Changing a minibinder one round at a time

The target is a DUF4404 domain-containing protein from Verrucomicrobiota.

Target sequence: MIEDRIQQIEARLKESARIPGPAREELLSLLAALKAEVGTLDRKHEEDARSIAGFVDASAHEATRAEKQPKLAEAALNGLTASVESFEASHPKLAEVVNQIAVRLSNMGL

Starting binder: SEIEIKREEIEMLEELLEIEKKASKKIIRLMKENGYSPEKVKRVERFMRFEIVLLKLDILVLKDEVDELEEEEEEEQ

The predicted pose of the binder on its target:
Amino acid sequence: MIEDRIQQIEARLKESARIPGPAREELLSLLAALKAEVGTLDRKHEEDARSIAGFVDASAHEATRAEKQPKLAEAALNGLTASVESFEASHPKLAEVVNQIAVRLSNMGL
Amino acid sequence: SEIEIKREEIEMLEELLEIEKKASKKIIRLMKENGYSPEKVKRVERFMRFEIVLLKLDILVLKDEVDELEEEEEEEQ
């Protein structure tokens, strides 16, 4: 589960002695916000998440295959786009929290 | 050893991170080639950033754990 993965990262970060205190506290705050957003997913959103994962996998496959299949690529991309738009409409704060984490990681050289 | 196991895990995660980055770029390129609007491209790009961020976080905490273990070994010697 994605929530369990976030929780494991959070626990390890809390025990970190080498990550600078201000950066660690910012990341912990953002991880708590991320966990809260992910924790609002219900059974319907679990099914949508499976659908999104399927379209991401199909899109990645069609994007990396040597002999392109235009109709399959279009179908995968249409599904991916529709799924992402539905997900963003339901969880508008998720993308912003992820972006803030990305910025903090970039500032640390990641 | 615990340090060596964790270092191998870091290498695996870094390889996976590069695979995810490359796949994301190829999906975005394919979307642009298929005429998707800049808005739709941006939304998919933001969504795919989620897994990349989680991988970077996994690597961050794991590298810190290795650094701590290495310092503990130096203090014991």
């Amino acid at each position: 589960m994605i929530e369990d993965r976030i929780q494991q990262i959070e626990a390890r970060l809390k025990e970190s002695a080498r990550i600078p205190g201000p950066a660690r506290e910012e990341l912990l705050s953002l991880l708590a916000a991320l966990k809260a957003e992910v924790g609002t997913l219900d059974r319907k959103h679990e099914e949508d998440a499976r659908s999104i994962a399927g379209f991401v996998d199909a899109s990645a496959h069609e994007a990396t295959r040597a002999e392109k299949q235009p109709k399959l690529a279009e179908a995968a991309l249409n599904g991916l786009t529709a799924s992402v738009e539905s997900f963003e409409a339901s969880h508008p704060k998720l993308a912003e929290v992820v972006n803030q984490i990305a910025v903090r990681l970039s500032n640390m050289g990641l | 050893s615990e340090i060596e196991i964790k270092r191998e895990e870091i290498e695996m995660l870094e390889e996976l991170l590069e695979i995810e980055k490359k796949a994301s770029k190829k999906i975005i390129r394919l979307m642009k080639e298929n005429g998707y609007s800049p808005e739709k491209v941006k939304r998919v790009e933001r969504f795919m950033r989620f897994e990349i961020v989680l991988l970077k976080l996994d690597i961050l905490v794991l590298k810190d754990e290795v650094d701590e273990l290495e310092e503990e070994e130096e203090e014991e010697q």

All structures and binding outcomes here come from computation, not measurement.

Round 1 makes p.Lys26His and p.Ile27Tyr in the binder's first helix, where Lys26 rests on target Thr64 and Ile27 on target Ser59 and Ala60. Is this variant a weaker or stronger partner?

Prediction: Weaker, so the starting design remains the running best. His26 shifts to target Ala63, while Tyr27 leaves Ala60 for Leu77 and Leu80, hydrogen-bonding to the Leu77 backbone. The rings may fit this surface less comfortably.

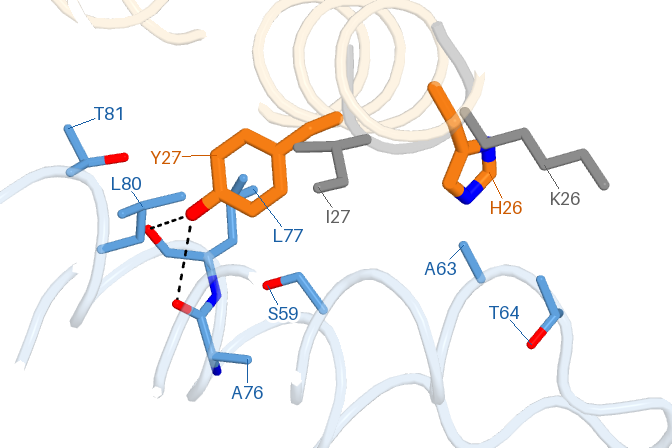
Substitutions p.Lys26His and p.Ile27Tyr near target Ser59, Ala63, Thr64 and Leu77, with old side chains gray, new ones orange and target residues blue. The close-ups each come from a single predicted structure, whose polar contacts are dashed; the text counts only contacts that most of the models share.

Round 2 makes p.Lys63Arg in the binder's second helix, where Lys63 has no lasting target contact. Does the variant lose affinity?

Prediction: No, it gains affinity and becomes the running best. Arg63 only grazes target Leu110, too little to explain the gain.

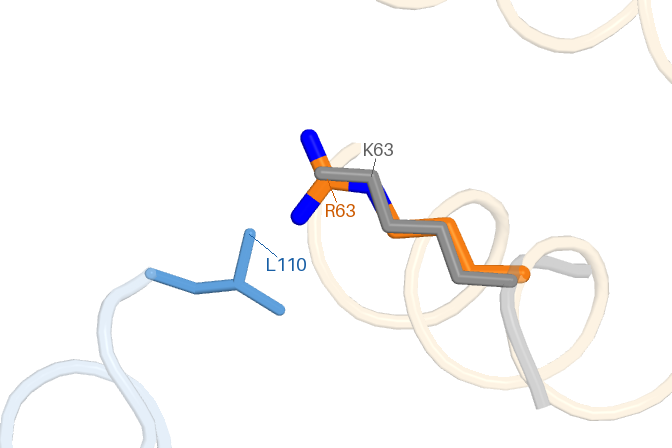
Substitution p.Lys63Arg beside target Leu110.

Round 3 pairs p.Val44Leu with p.Leu54Tyr. Binder Val44 lies against target Leu80, and Leu54 against target Ile2 and Arg5. True or false: relative to the running best, the pair would favor binding.

Prediction: False; it would strongly disfavor binding and is dropped. Leu44 keeps its partner, and Tyr54 adds target Ile6, Ile9 and a hydrogen bond to the Ile2 backbone. Packing is lost elsewhere, suggesting that extra bulk shifts the helix.

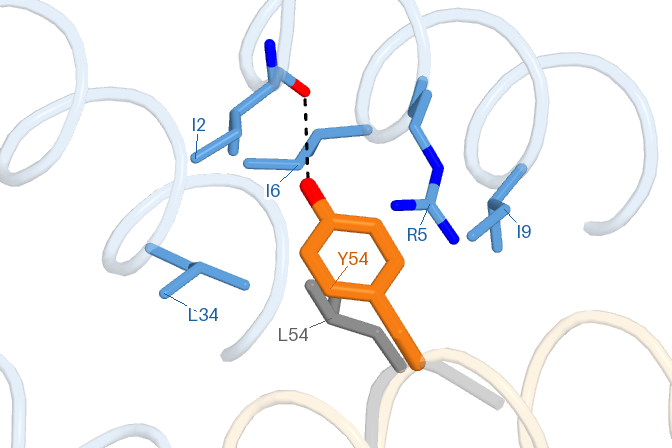
Substitution p.Leu54Tyr among target Ile2, Arg5, Ile6 and Ile9.

Round 4 tries p.Arg49Tyr and p.Val53Leu. Binder Arg49 touches target Val98 and hydrogen-bonds to Asn99, while Val53 sits against target Val98, Ile101 and Ala102. Does this make a weaker or stronger partner?

Prediction: Much weaker, and neither is kept. Tyr49 finds no steady partner, while Leu53 reaches target Leu105, which binder Lys56 loses. Lost contact at 49 or crowding at 53 could be responsible.

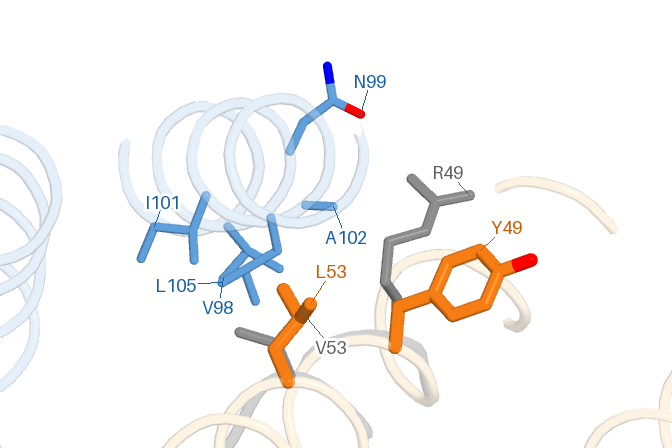
Substitutions p.Arg49Tyr and p.Val53Leu facing target Val98, Asn99, Ile101, Ala102 and Leu105.

Round 5 applies p.Glu71Asp to a binder residue that forms a salt bridge with target Arg18. Is affinity lost?

Prediction: No, it is preserved, and the running best stands. The shorter acid still makes the bridge, so length seems unimportant here.

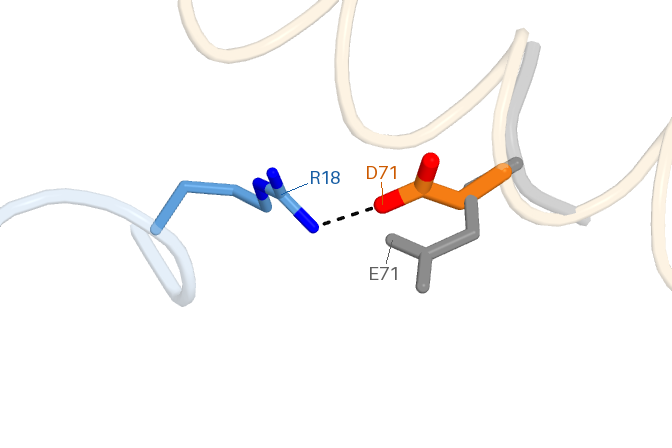
Substitution p.Glu71Asp beside target Arg18.

Round 6 combines p.Arg49Leu and p.Asp64Ser. Binder Arg49 meets target Val98 and Asn99, while Asp64 lies along the target's Ser16 to Ile19 loop, hydrogen-bonding to Ser16 and the Arg18 backbone. True or false: these substitutions would favor binding.

Prediction: True, and both enter the running best. Leu49 covers target Val98 and Ala102, and Ser64 retains only Ile19. Leucine plausibly suits that nonpolar patch, and serine may be easier to bury than a charge, but their contributions cannot be separated.

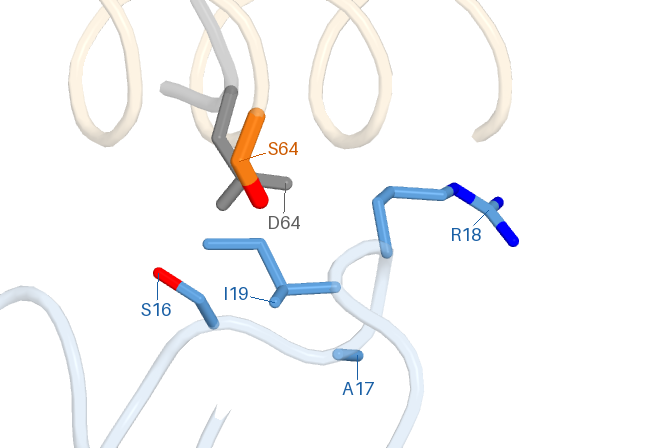
Substitution p.Asp64Ser at the target loop of Ser16, Ala17, Arg18 and Ile19.

Round 7 introduces p.Val53Tyr and p.Lys56Leu. Binder Val53 nestles against target Val98, Ile101 and Ala102, while Lys56 lies on target Leu105 and Leu110 and hydrogen-bonds to the Leu110 backbone. Is the result a weaker or stronger partner?

Prediction: Far weaker, so both are discarded. No reliable bound arrangement emerges. Tyrosine may be too large for the site, and leucine's side chain cannot supply lysine's hydrogen bond.

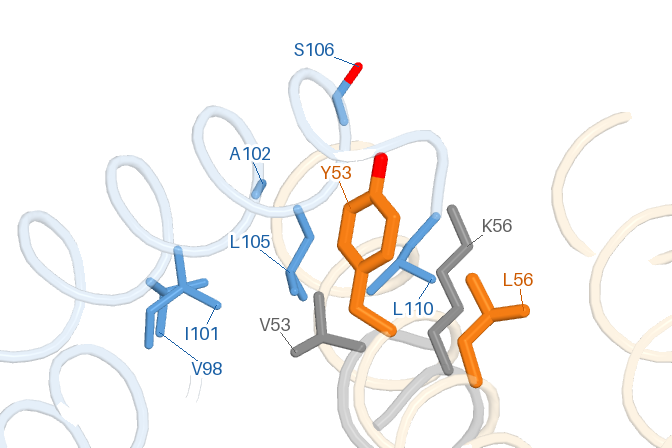
Substitutions p.Val53Tyr and p.Lys56Leu with target Val98, Ile101, Ala102, Leu105 and Leu110.

Round 8 makes p.Leu55Val and p.Leu60Ser. Binder Leu55 just brushes target Arg5, whereas Leu60 sits among target Ile19, Met108 and Leu110. Does the variant lose affinity?

Prediction: Yes, a great deal, and it is set aside. Its placement on the target is uncertain. Small, polar serine probably leaves the hydrophobic cluster unfilled, though valine, a poorer helix former than leucine, may contribute.

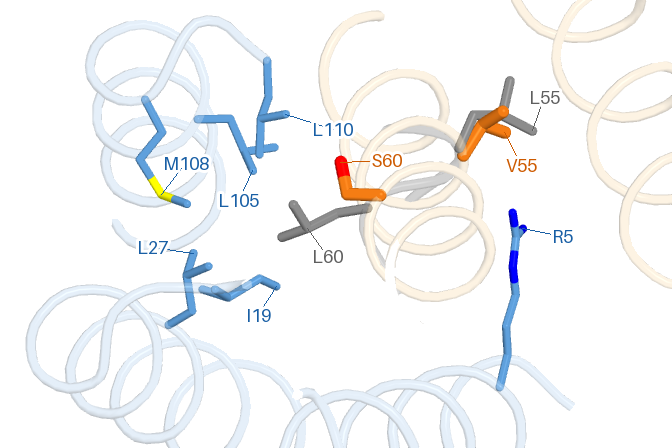
Substitutions p.Leu55Val and p.Leu60Ser with target Arg5, Ile19, Met108 and Leu110.

Round 9 tests p.Leu55Trp and p.Val61Leu. Binder Leu55 skims target Arg5, and Val61 rests on target Arg12 and Leu13. True or false: this pair would favor binding.

Prediction: False; it would sharply disfavor binding and is not kept. Trp55 stays peripheral and Leu61 adds target Ile9, but binder Leu57 loses target Ile101. Crowding at 61 is possible, as is a need for leucine at 55 that the contacts do not reveal.

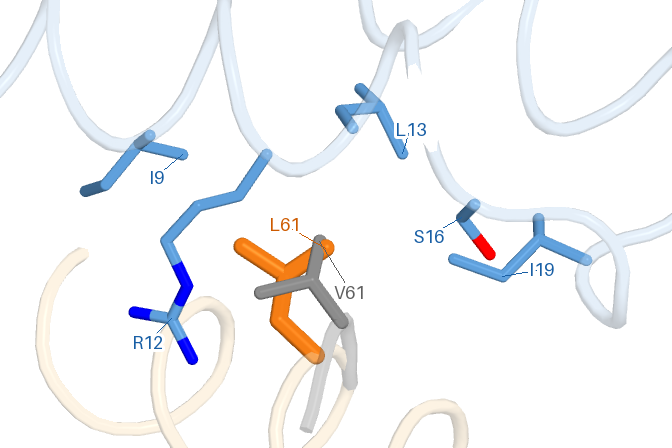
Substitution p.Val61Leu against target Ile9, Arg12 and Leu13.

Round 10 brings p.Glu51Asp and p.Lys56Tyr. Binder Glu51 pairs with target Arg5, and Lys56 touches target Leu105 and Leu110, bonding to the latter's backbone. Is this partner weaker or stronger?

Prediction: Much weaker, leaving the running best unchanged. Asp51 keeps the salt bridge, but Tyr56 holds only Leu105. As in round 7, losing lysine's bond to the target's final residue is a plausible cause, though neither round isolates it.

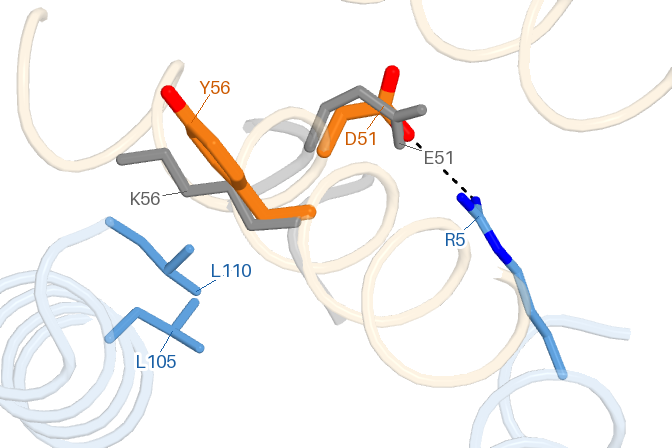
Substitutions p.Glu51Asp and p.Lys56Tyr near target Arg5, Leu105 and Leu110.

Round 11 makes p.Glu71Tyr, where binder Glu71 leans on target Arg18 and forms a salt bridge with it. Does affinity fall?

Prediction: No, it holds, and the running best keeps Glu71. Tyrosine hardly meets Arg18. Together with round 5, this suggests the bridge contributes little.

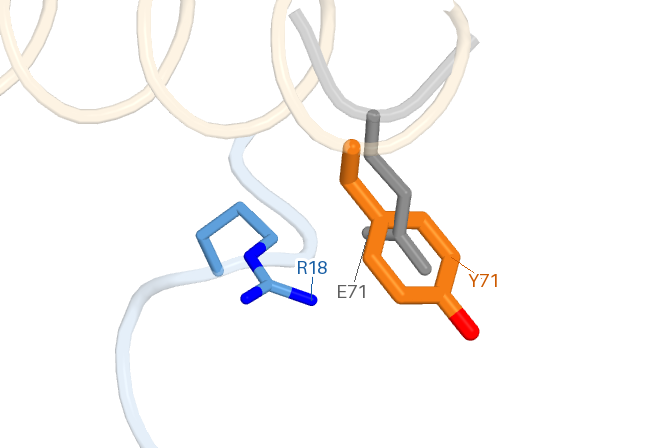
Substitution p.Glu71Tyr beside target Arg18.

Round 12 joins p.Lys6Trp and p.Leu60Tyr. Binder Lys6 lies near the similarly charged target Arg12, and Leu60 contacts target Ile19, Met108 and Leu110. True or false: the pair would favor binding.

Prediction: False; binding would suffer badly, and both are dropped. Trp6 removes the repulsion but has no stable contact, while Tyr60 keeps leucine's partners and adds target Leu27. With round 8, this hints that the site wants a medium, nonpolar side chain, although Trp6 could also hurt.

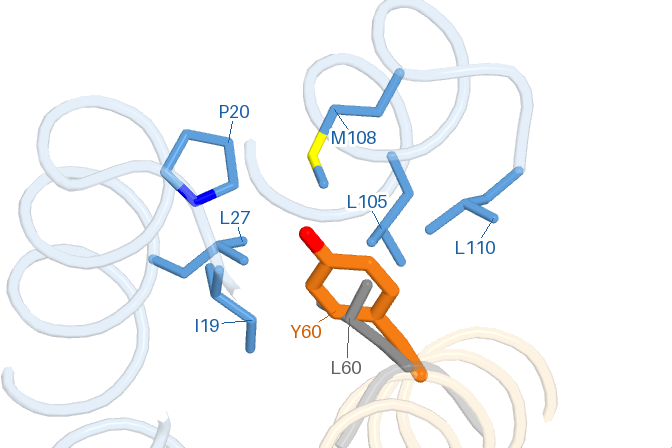
Substitution p.Leu60Tyr among target Ile19, Leu27, Met108 and Leu110.

Round 13 tries p.Lys40Glu and p.Phe50Trp. Binder Lys40 touches target Thr81 and bridges to Glu85, while Phe50 lies against target Ile2, Leu34 and Val98. Is the variant a weaker or stronger partner?

Prediction: Apparently neither, so the running best stays. Glu40 loses the bridge, and Trp50 additionally reaches target Val38 and Leu94. Better packing might offset the lost charge pair, or both changes may be neutral.

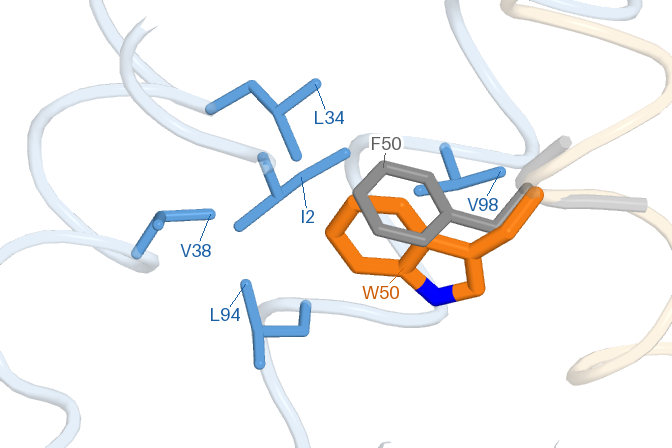
Substitution p.Phe50Trp among target Ile2, Leu34, Val38, Leu94 and Val98.

Round 14 combines p.Arg46Thr and p.Asp58Glu. Binder Arg46 forms a salt bridge with target Glu88, while Asp58 forms one with target Arg5 and touches Ile9. Does this variant lose affinity?

Prediction: No, it gains affinity and becomes the running best. Thr46 trades the bridge for packing on target Ala95, Glu58 keeps both partners, and binder Leu57 gains target Leu27. Either the compact threonine or the longer, more helix-friendly glutamate could improve the fit.

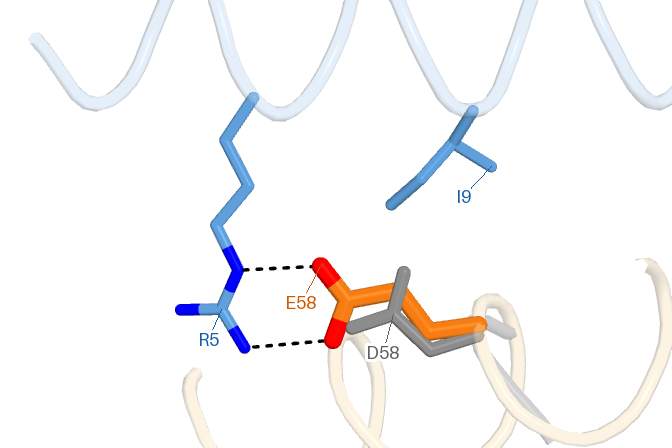
Substitution p.Asp58Glu next to target Arg5 and Ile9.

Round 15 applies p.Phe47Leu, where binder Phe47 meets target Ile52, Val84 and Phe87. True or false: it would favor binding.

Prediction: False; binding would be essentially unaffected, and Phe47 stays. Leucine reaches the same residues, so this hydrophobic patch seems not to require a ring.

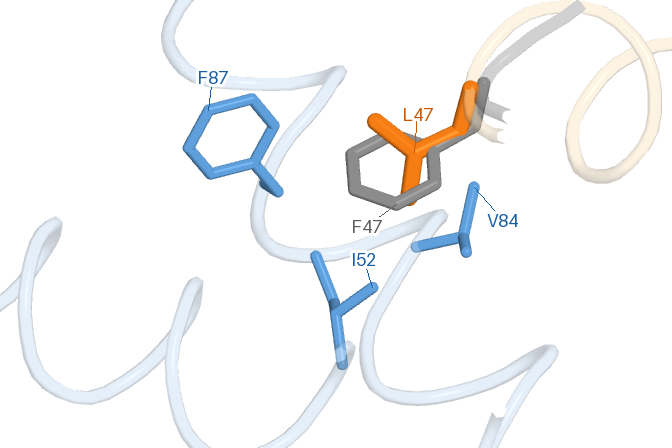
Substitution p.Phe47Leu against target Ile52, Val84 and Phe87.

Round 16 makes p.Asn34His in the binder's first helix, where Asn34 rests on target Leu77. Is the partner now weaker or stronger?

Prediction: Apparently neither, and it is not carried forward. His34 adds target Pro70, but contact at this edge seems to count for little.

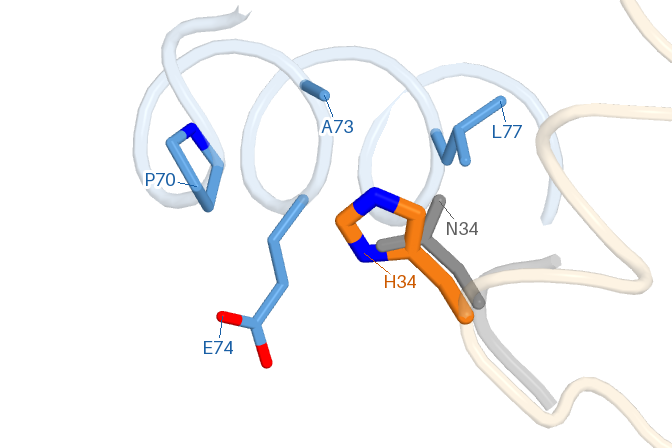
Substitution p.Asn34His near target Pro70 and Leu77.

Round 17 tests p.Glu68Gln. Binder Glu68 touches target Ala17 and Arg18 and hydrogen-bonds to the Ala17 backbone. Is affinity lost?

Prediction: No, it is about the same, and the running best stands. Gln68 retains only Arg18, suggesting that the charge and hydrogen bond are dispensable.

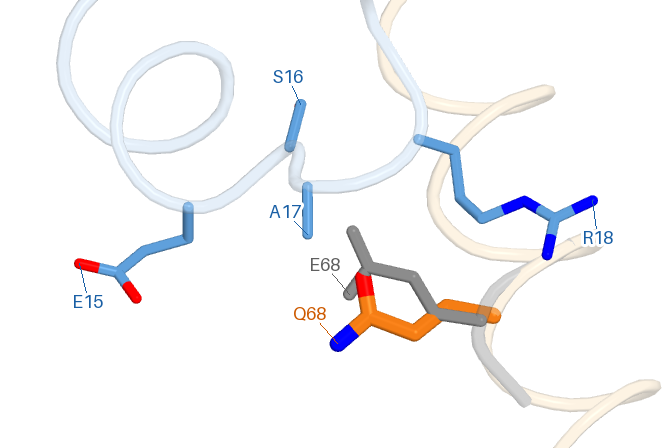
Substitution p.Glu68Gln beside target Ala17 and Arg18.

Round 18 pairs p.Lys22Glu with p.Phe47Leu. Binder Lys22 has no regular target partner, and Phe47 sits on target Ile52, Val84 and Phe87. True or false: together they would favor binding.

Prediction: False; binding would hardly change, and neither is kept. Glu22 also stays clear of the target and Leu47 behaves as in round 15, so the charge reversal appears harmless.

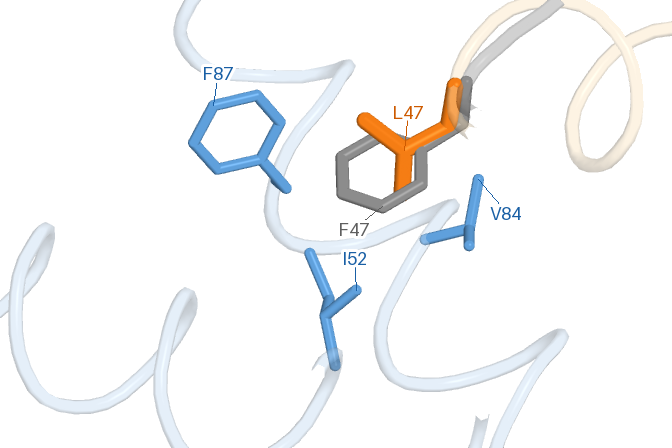
Substitution p.Phe47Leu with target Ile52, Val84 and Phe87.

The best design overall comes from round 14 and carries p.Arg46Thr, p.Arg49Leu, p.Asp58Glu, p.Lys63Arg and p.Asp64Ser. It is predicted to bind far better than the start, with a confidently modelled interface.

Final binder: SEIEIKREEIEMLEELLEIEKKASKKIIRLMKENGYSPEKVKRVETFMLFEIVLLKLEILVLRSEVDELEEEEEEEQ

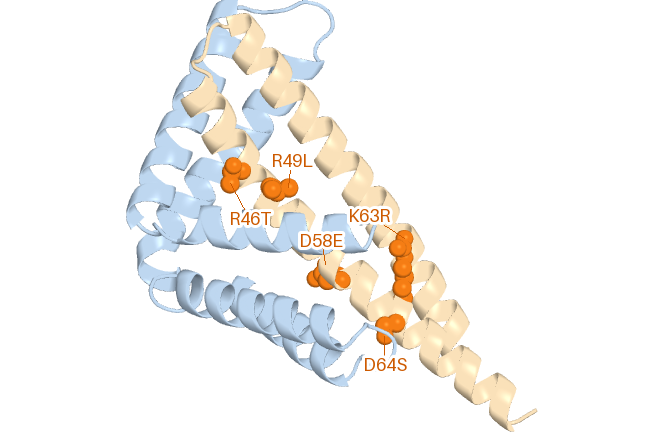
The final complex, with the target pale blue, the binder pale orange and side chains that differ from the start as orange spheres.

For this target, the predictions favor a fitted hydrophobic face on the binder's second helix: Phe or Leu at 47, Leu at 49, Phe or perhaps Trp at 50, Val at 53 and 61, and Leu at 54, 57 and 60. Around it, they favor Lys56 bonded to the backbone of target Leu110, acids at 51 and 58 facing target Arg5, compact Thr46 and Ser64, and Arg63. On the first helix, binder Ile27, Leu30 and Met31 cover the target's Ser59, Ala63 and Leu77 region, while binder positions 22, 34, 68 and 71 appear tolerant.

The predictions argue against enlarging binder positions 53, 54 or 61, placing rings at 26 and 27, or replacing Leu55, Lys56 or Leu60, although all these warnings rest on paired substitutions. Added contacts often accompany weaker predicted binding, so a side chain's fit seems to matter more than its reach.